Fitting a nanobody to a Streptomyces DUF2690 protein

How does a binder cover an oily surface that has polar groups set into it? This site on a DUF2690 domain-containing protein from Streptomyces mixes aromatic and aliphatic side chains with a glutamate, threonines and exposed backbone. Burying the greasy parts is favorable, but polar groups buried alongside them lose their water and need new partners. All structures and outcomes here come from computer prediction, and none has been measured in an experiment.

The target sequence is: MLKDVPSCGDYPEIGGTLAGAENNTSCGDGTEPNSTGAWTAKSTTVFGRTVELRYNSTTQCAWGRIVGGAPGDEIWVDRSADGGETWSPMLGFTTITSGNDAYTTQWNDAGLVMRACGTNGPGGAIECTGWF

The starting nanobody is: QVQLVESGGGLVRTGGSLRLSCAASGSTDKYLLMKWYRQAPGLQREWIATILTKDRIHYASSVEGRFTGSRENEETVYLYLNNLEPEDTAVYYCEVLDIIKLKSYWGQGTQVTVSS

Predicted complex (target, then binder):
Amino acid sequence: MLKDVPSCGDYPEIGGTLAGAENNTSCGDGTEPNSTGAWTAKSTTVFGRTVELRYNSTTQCAWGRIVGGAPGDEIWVDRSADGGETWSPMLGFTTITSGNDAYTTQWNDAGLVMRACGTNGPGGAIECTGWF
Amino acid sequence: QVQLVESGGGLVRTGGSLRLSCAASGSTDKYLLMKWYRQAPGLQREWIATILTKDRIHYASSVEGRFTGSRENEETVYLYLNNLEPEDTAVYYCEVLDIIKLKSYWGQGTQVTVSS
Repeated sequence: MLKDVPSCGDYPEIGGTLAGAENNTSCGDGTEPNSTGAWTAKSTTVFGRTVELRYNSTTQCAWGRIVGGAPGDEIWVDRSADGGETWSPMLGFTTITSGNDAYTTQWNDAGLVMRACGTNGPGGAIECTGWF
Repeated sequence: QVQLVESGGGLVRTGGSLRLSCAASGSTDKYLLMKWYRQAPGLQREWIATILTKDRIHYASSVEGRFTGSRENEETVYLYLNNLEPEDTAVYYCEVLDIIKLKSYWGQGTQVTVSS
């Protein structure tokens, strides 16, 4: 199963099976999002929460954002090198511990596709955006 | 197809401690996100903790410092309840999110009763 190995192609010790991705060094995986000029590439809802895949065209980083939520709700992103057939799951996983929103760290999306996924705590629902 | 078995509830005195456990079975995926909730009579379910890995656990502020989660393995988590007060009396539930299949499963709950 390739779901959890090559999906971290910008993480050298895991392996080199990441197909065809551009080496975009302007976006550091797992770092604080650069939101200047960012826009929402994909969105969905989960029981009134808005789940967004945020994207910065300059850095080619993406990250997840959840708004209108509650403590216990989660947001993360998945990343794929093969159009969503297999993916690295749960990148940047974040829980709303207080308040109504949260966002993930940013991840390199150059030459790849990503989606954001979020949850509705007590409702047990999970929804993911489309791939971008 | 995932089954959850919760255990460890019971009657304890104020200031006492309990260890709850939740074991998930019937899944071949190792990407199971395990969460604890509680529900006191007449109230909504309250999120308590989310156990991602053995070292990464998120807690609701209401239980900060008193409750500790842990993960034994991919399918089994614990919740240590310390310094219990009567207000902690509730049915405690485990939820499992299978983040690959995008499915959620609930246990039947375990009763915790804290007497004064």

Residues are numbered sequentially along each chain, without an antibody numbering scheme. Every mutation is in the binder, and each variant is compared with the reference, the best design so far.

The first variant combines D29S and Y31F in CDR1. Asp29 has no steady contact, while Tyr31 rests on the target's Pro89. The pair is expected to help, and becomes the reference. Ser29 still has no stable partner, and Phe31 lies against the target's Pro12 and Ile14, while framework residues Tyr37 and Trp106 lose some contacts. The nonpolar patch may suit a plain ring, but the two mutations cannot be credited separately.

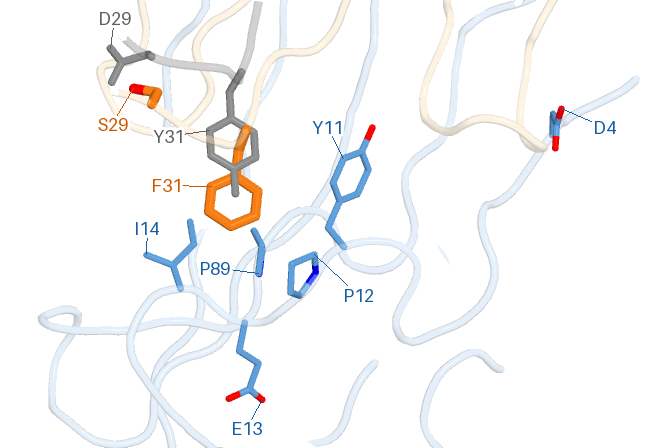
Y31F and D29S near the target's Pro12, Ile14 and Pro89, with old side chains gray, new ones orange and target residues blue. Throughout, dashed lines are the polar contacts of just the one model drawn; only those that persist from model to model count as bonds in the text.

L97Y changes a CDR3 leucine that touches the target's Thr119. It is expected to hurt badly. No reliable pose emerges, so we can only infer that the long, rigid ring lacks room.

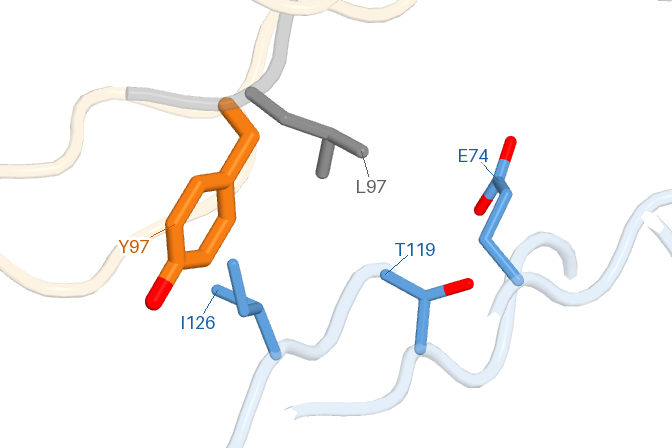
L97Y overlaid on the reference pose, near the target's Glu74, Thr119 and Ile126.

F31V and L102A shrink two side chains: Phe31, on the target's Pro12 and Ile14, and CDR3's Leu102, on its Ile126 and Cys128. Together they are expected to hurt severely. The complex cannot be modelled with confidence, perhaps because hydrophobic cover is lost at one or both places.

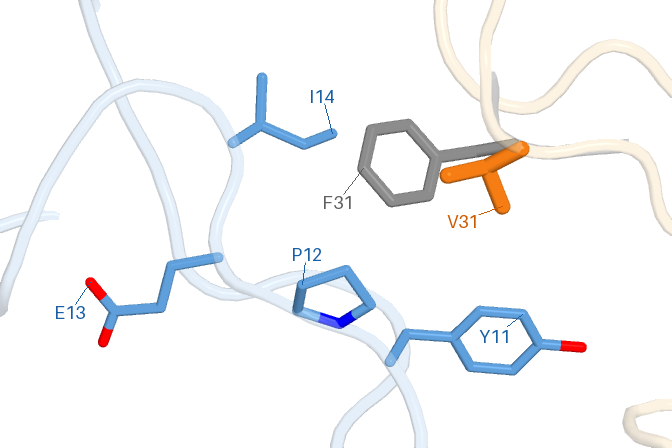
F31V overlaid on the reference pose, near the target's Pro12 and Ile14.

Next come K35Y and S104Q. In CDR1, Lys35 forms a salt bridge with the target's Glu74 and a hydrogen bond to its Gly72 backbone; in CDR3, Ser104 bonds to the backbone of the target's Gly124. This variant is expected to hurt greatly, and its placement is uncertain. Tyrosine cannot replace lysine's charge, though the larger Gln104 could also contribute.

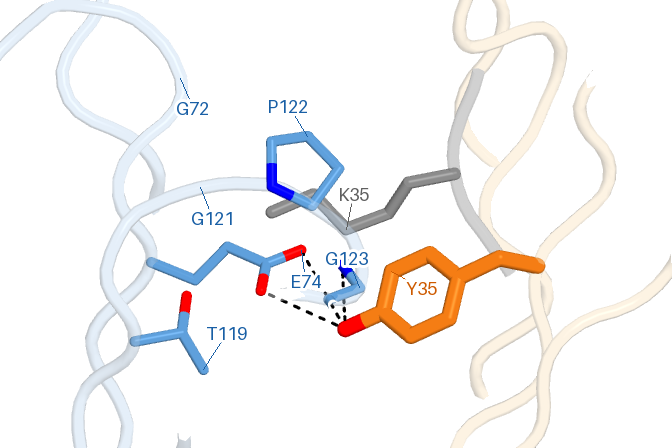
K35Y with the target's Gly72, Glu74 and Gly121.

L33Y enlarges a CDR1 residue lying on the target's Met90 and Phe93, while I51L alters a CDR2 residue with no lasting contact. The combination is expected to hurt heavily. There is no trustworthy structure to inspect. Crowding by Tyr33 is plausible, but so is a disturbance of the nanobody's own packing by Leu51.

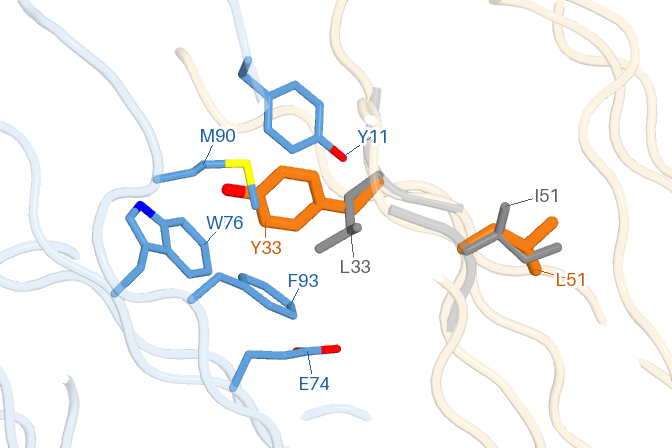
L33Y and I51L overlaid on the reference pose, near the target's Met90 and Phe93.

H58N replaces a CDR2 histidine that touches the target's Phe93 and Thr95 and hydrogen-bonds to the latter. It is expected to help, and is carried forward. Asn58 keeps the bond and the packing at Thr95 but leaves Phe93. A compact amide probably provides the polar partner with an easier fit than a ring.

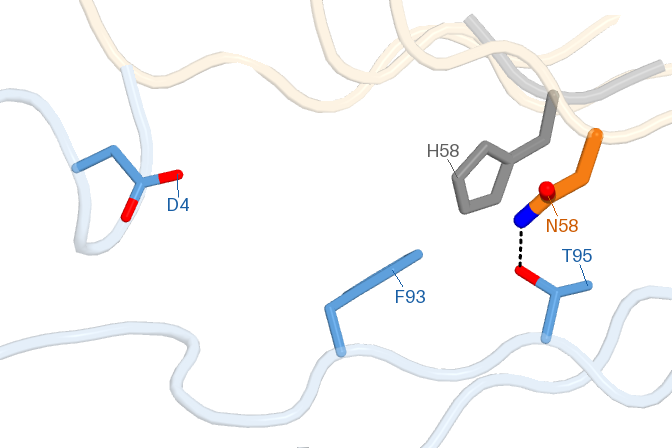
H58N with the target's Phe93 and Thr95.

L33V shortens the leucine on the target's Met90 and Phe93. This too is expected to help, and joins the reference. Val33 keeps both contacts. Elsewhere, the binder's Phe31 reaches Pro89, Tyr37 regains Pro122, and Arg56 bonds to the Phe93 backbone. The smaller side chain may let the surfaces settle closer together.

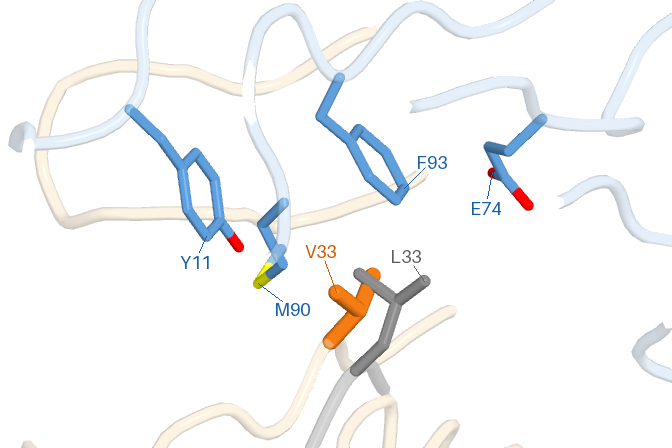
L33V with the target's Met90 and Phe93.

K35T alters only the lysine paired with the target's Glu74 and Gly72. It is expected to hurt sharply, and yields no dependable pose. Threonine is short and neutral, so it probably leaves the target's carboxylate without a countercharge.

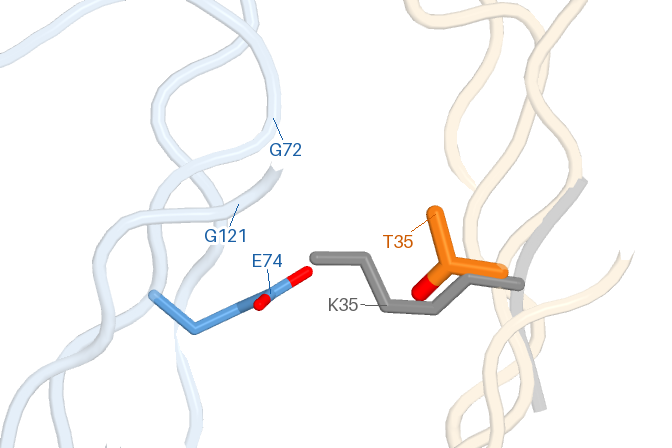
K35T overlaid on the reference pose, near the target's Gly72 and Glu74.

L52F and K103F introduce two aromatic rings. Leu52 in CDR2 sits against the target's Tyr11 and Phe93, whereas Lys103 in CDR3 only grazes its Ile126. The pair is expected to hurt a great deal. With no convincing pose, the cause stays open: excess bulk at 52, the lost charge at 103, or both.

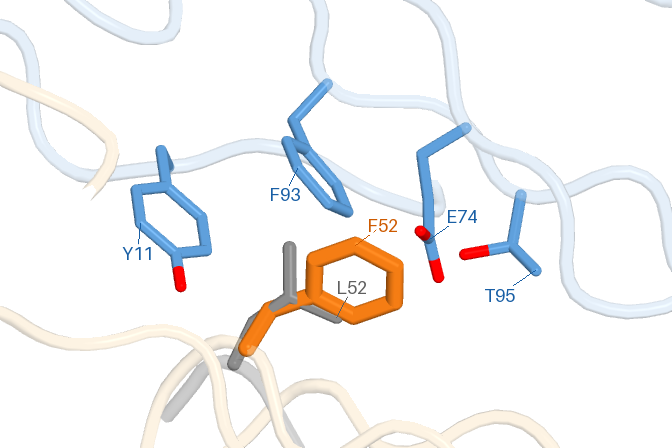
L52F overlaid on the reference pose, near the target's Tyr11 and Phe93.

L52V trims that same leucine, and I99V trims a CDR3 isoleucine touching the target's Trp76, Pro89 and Met90. These mutations are expected to help, and both enter the reference. Val52 retains Phe93 and Val99 retains Trp76 and Met90, while their contacts with Tyr11 and Pro89, respectively, disappear. Fit may matter more than reach here, though neither valine is tested alone.

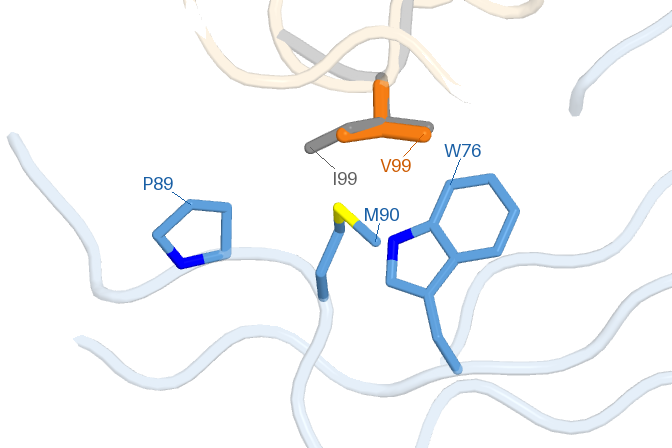
I99V with the target's Trp76, Pro89 and Met90.

S104T adds a methyl group to a serine resting on the target's Gly124. It is expected to make little difference, so serine stays. Thr104 bonds to the Gly124 backbone and also touches Ala125 and Ile126, but the binder's Leu97 loses its contact with Ile126. Gain and loss may cancel.

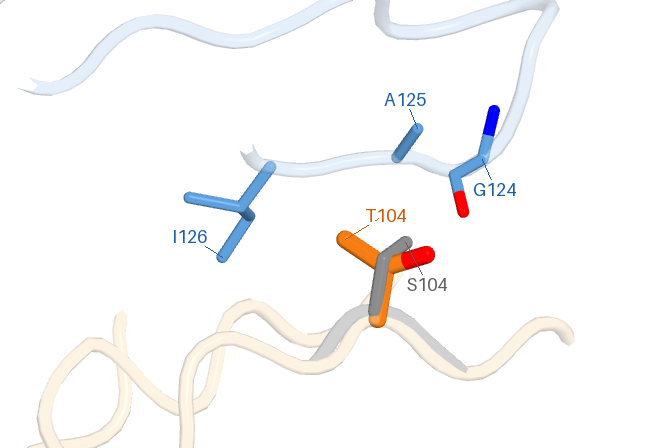
S104T with the target's Gly124, Ala125 and Ile126, the old binder overlaid on the new pose.

F31Y restores the hydroxyl to a ring that now lies on the target's Pro89 and Met90. This is expected neither to help nor to hurt, and the reference keeps phenylalanine. Tyr31 makes the same contacts, suggesting that the ring does the work in this setting.

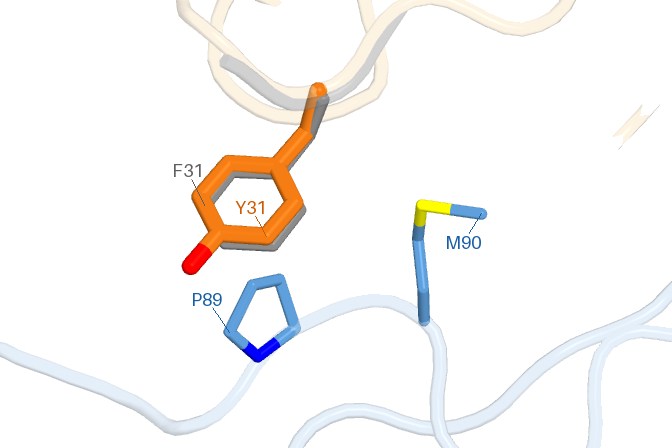
F31Y with the target's Pro89 and Met90.

T50I replaces a CDR2 threonine that touches and hydrogen-bonds to the target's Glu74. It is expected to hurt substantially. The nanobody adopts a different pose, with Ile50 on the target's Met90 and Phe93. Isoleucine has nothing to offer a carboxylate, and the new oily contacts apparently do not compensate.

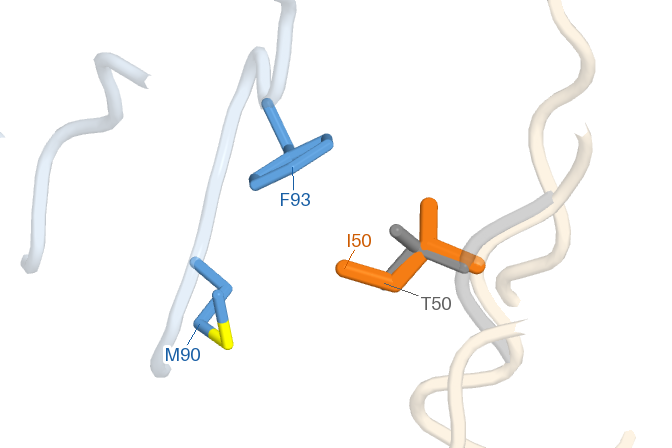
T50I with the target's Met90 and Phe93, the old binder overlaid on the new pose.

K35Q puts a long, neutral amide in place of the lysine that engages the target's Glu74 and Gly72. It is expected to hurt badly, and the binder finds no well-defined position. Glutamine can donate hydrogen bonds, so this result, with those for threonine and tyrosine, points to a need for lysine's charge and reach.

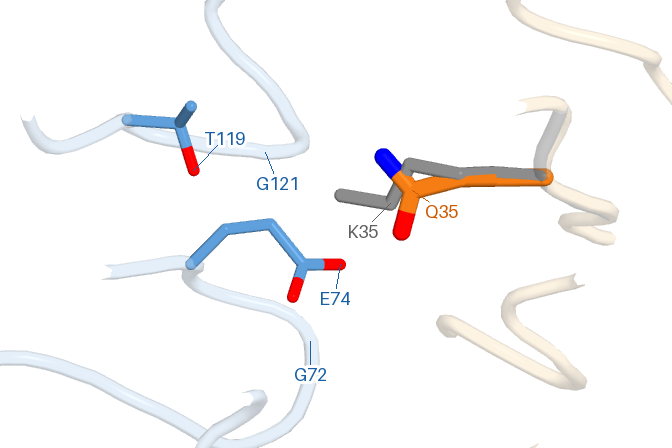
K35Q overlaid on the reference pose, near the target's Gly72 and Glu74.

L102Q gives a polar tip to the side chain covering the target's Ile126 and Cys128. The mutation is expected to hurt strongly. Gln102 still meets Ile126 but loses Cys128. An amide is probably costly to bury here, and a need for nonpolar bulk would also fit the earlier variant containing Ala102.

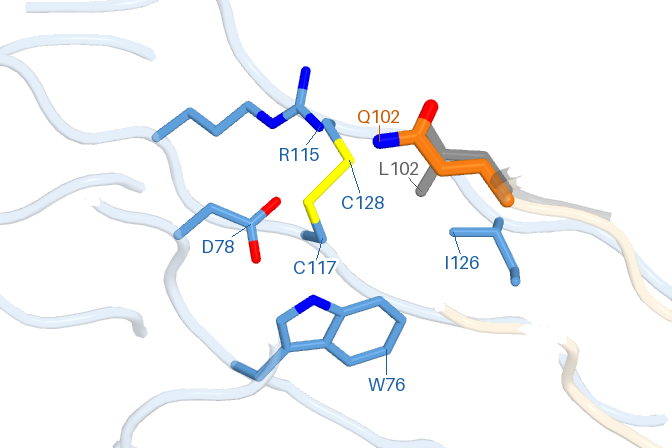
L102Q with the target's Arg115, Ile126 and Cys128.

R56I and N58H both change CDR2, where Arg56 bonds to the target's Phe93 backbone, and Asn58 bonds to its Thr95 and touches Thr97. Together they are expected to hurt severely. The pose shifts, placing Ile56 on the target's Tyr11 and His58 on Phe93. The binder's Phe31 trades Pro89 and Met90 for Ile14, and Ile100 gains Trp87. Losing two hydrogen bonds may unseat the loop, but the blame cannot be divided.

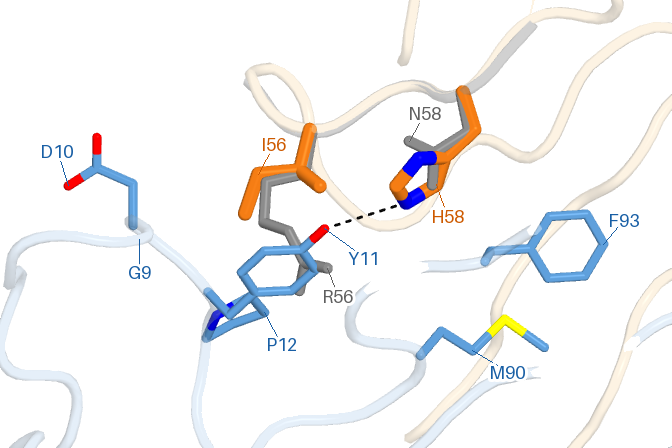
R56I and N58H near the target's Tyr11 and Phe93, the old binder overlaid on the new pose.

The best design carries D29S, Y31F, L33V, L52V, H58N and I99V. It has a confidently modelled interface and is predicted to be a large improvement on the start.

Its sequence is: QVQLVESGGGLVRTGGSLRLSCAASGSTSKFLVMKWYRQAPGLQREWIATIVTKDRINYASSVEGRFTGSRENEETVYLYLNNLEPEDTAVYYCEVLDVIKLKSYWGQGTQVTVSS

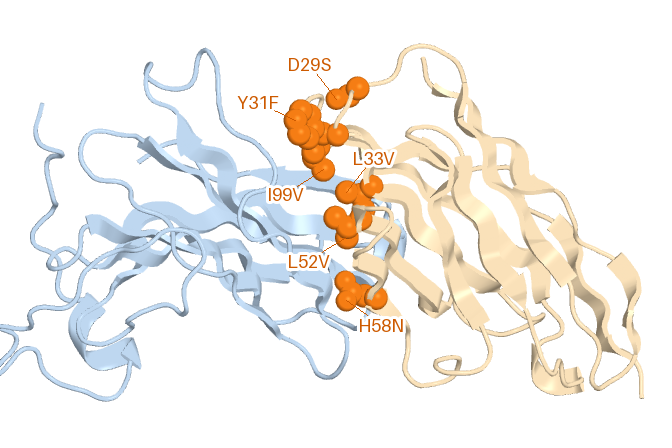
The final complex, with the target pale blue, the binder pale orange and side chains that differ from the start as orange spheres.

For this target, the predictions favor a polar anchor with compact hydrophobic residues around it. The binder's Lys35 and Thr50 serve the target's Glu74, while Asn58 and Arg56 bond to Thr95 and the Phe93 backbone. Valines at 33, 52 and 99 cover the target's Trp76, Met90 and Phe93, and either phenylalanine or tyrosine at 31 suits Pro89. Leu97 and Leu102 cover Ile126, with Leu102 also reaching Cys128, and serine or threonine fits at 104. The framework's Trp47, never varied, lies across the target's Pro71, Gly72, Thr95 and Thr97.

The predictions argue against removing the charge at 35 or the hydroxyl at 50, making 102 polar, or placing tyrosine at 97. Aromatic rings at 33 and 52 also look risky, although each appears only alongside another mutation.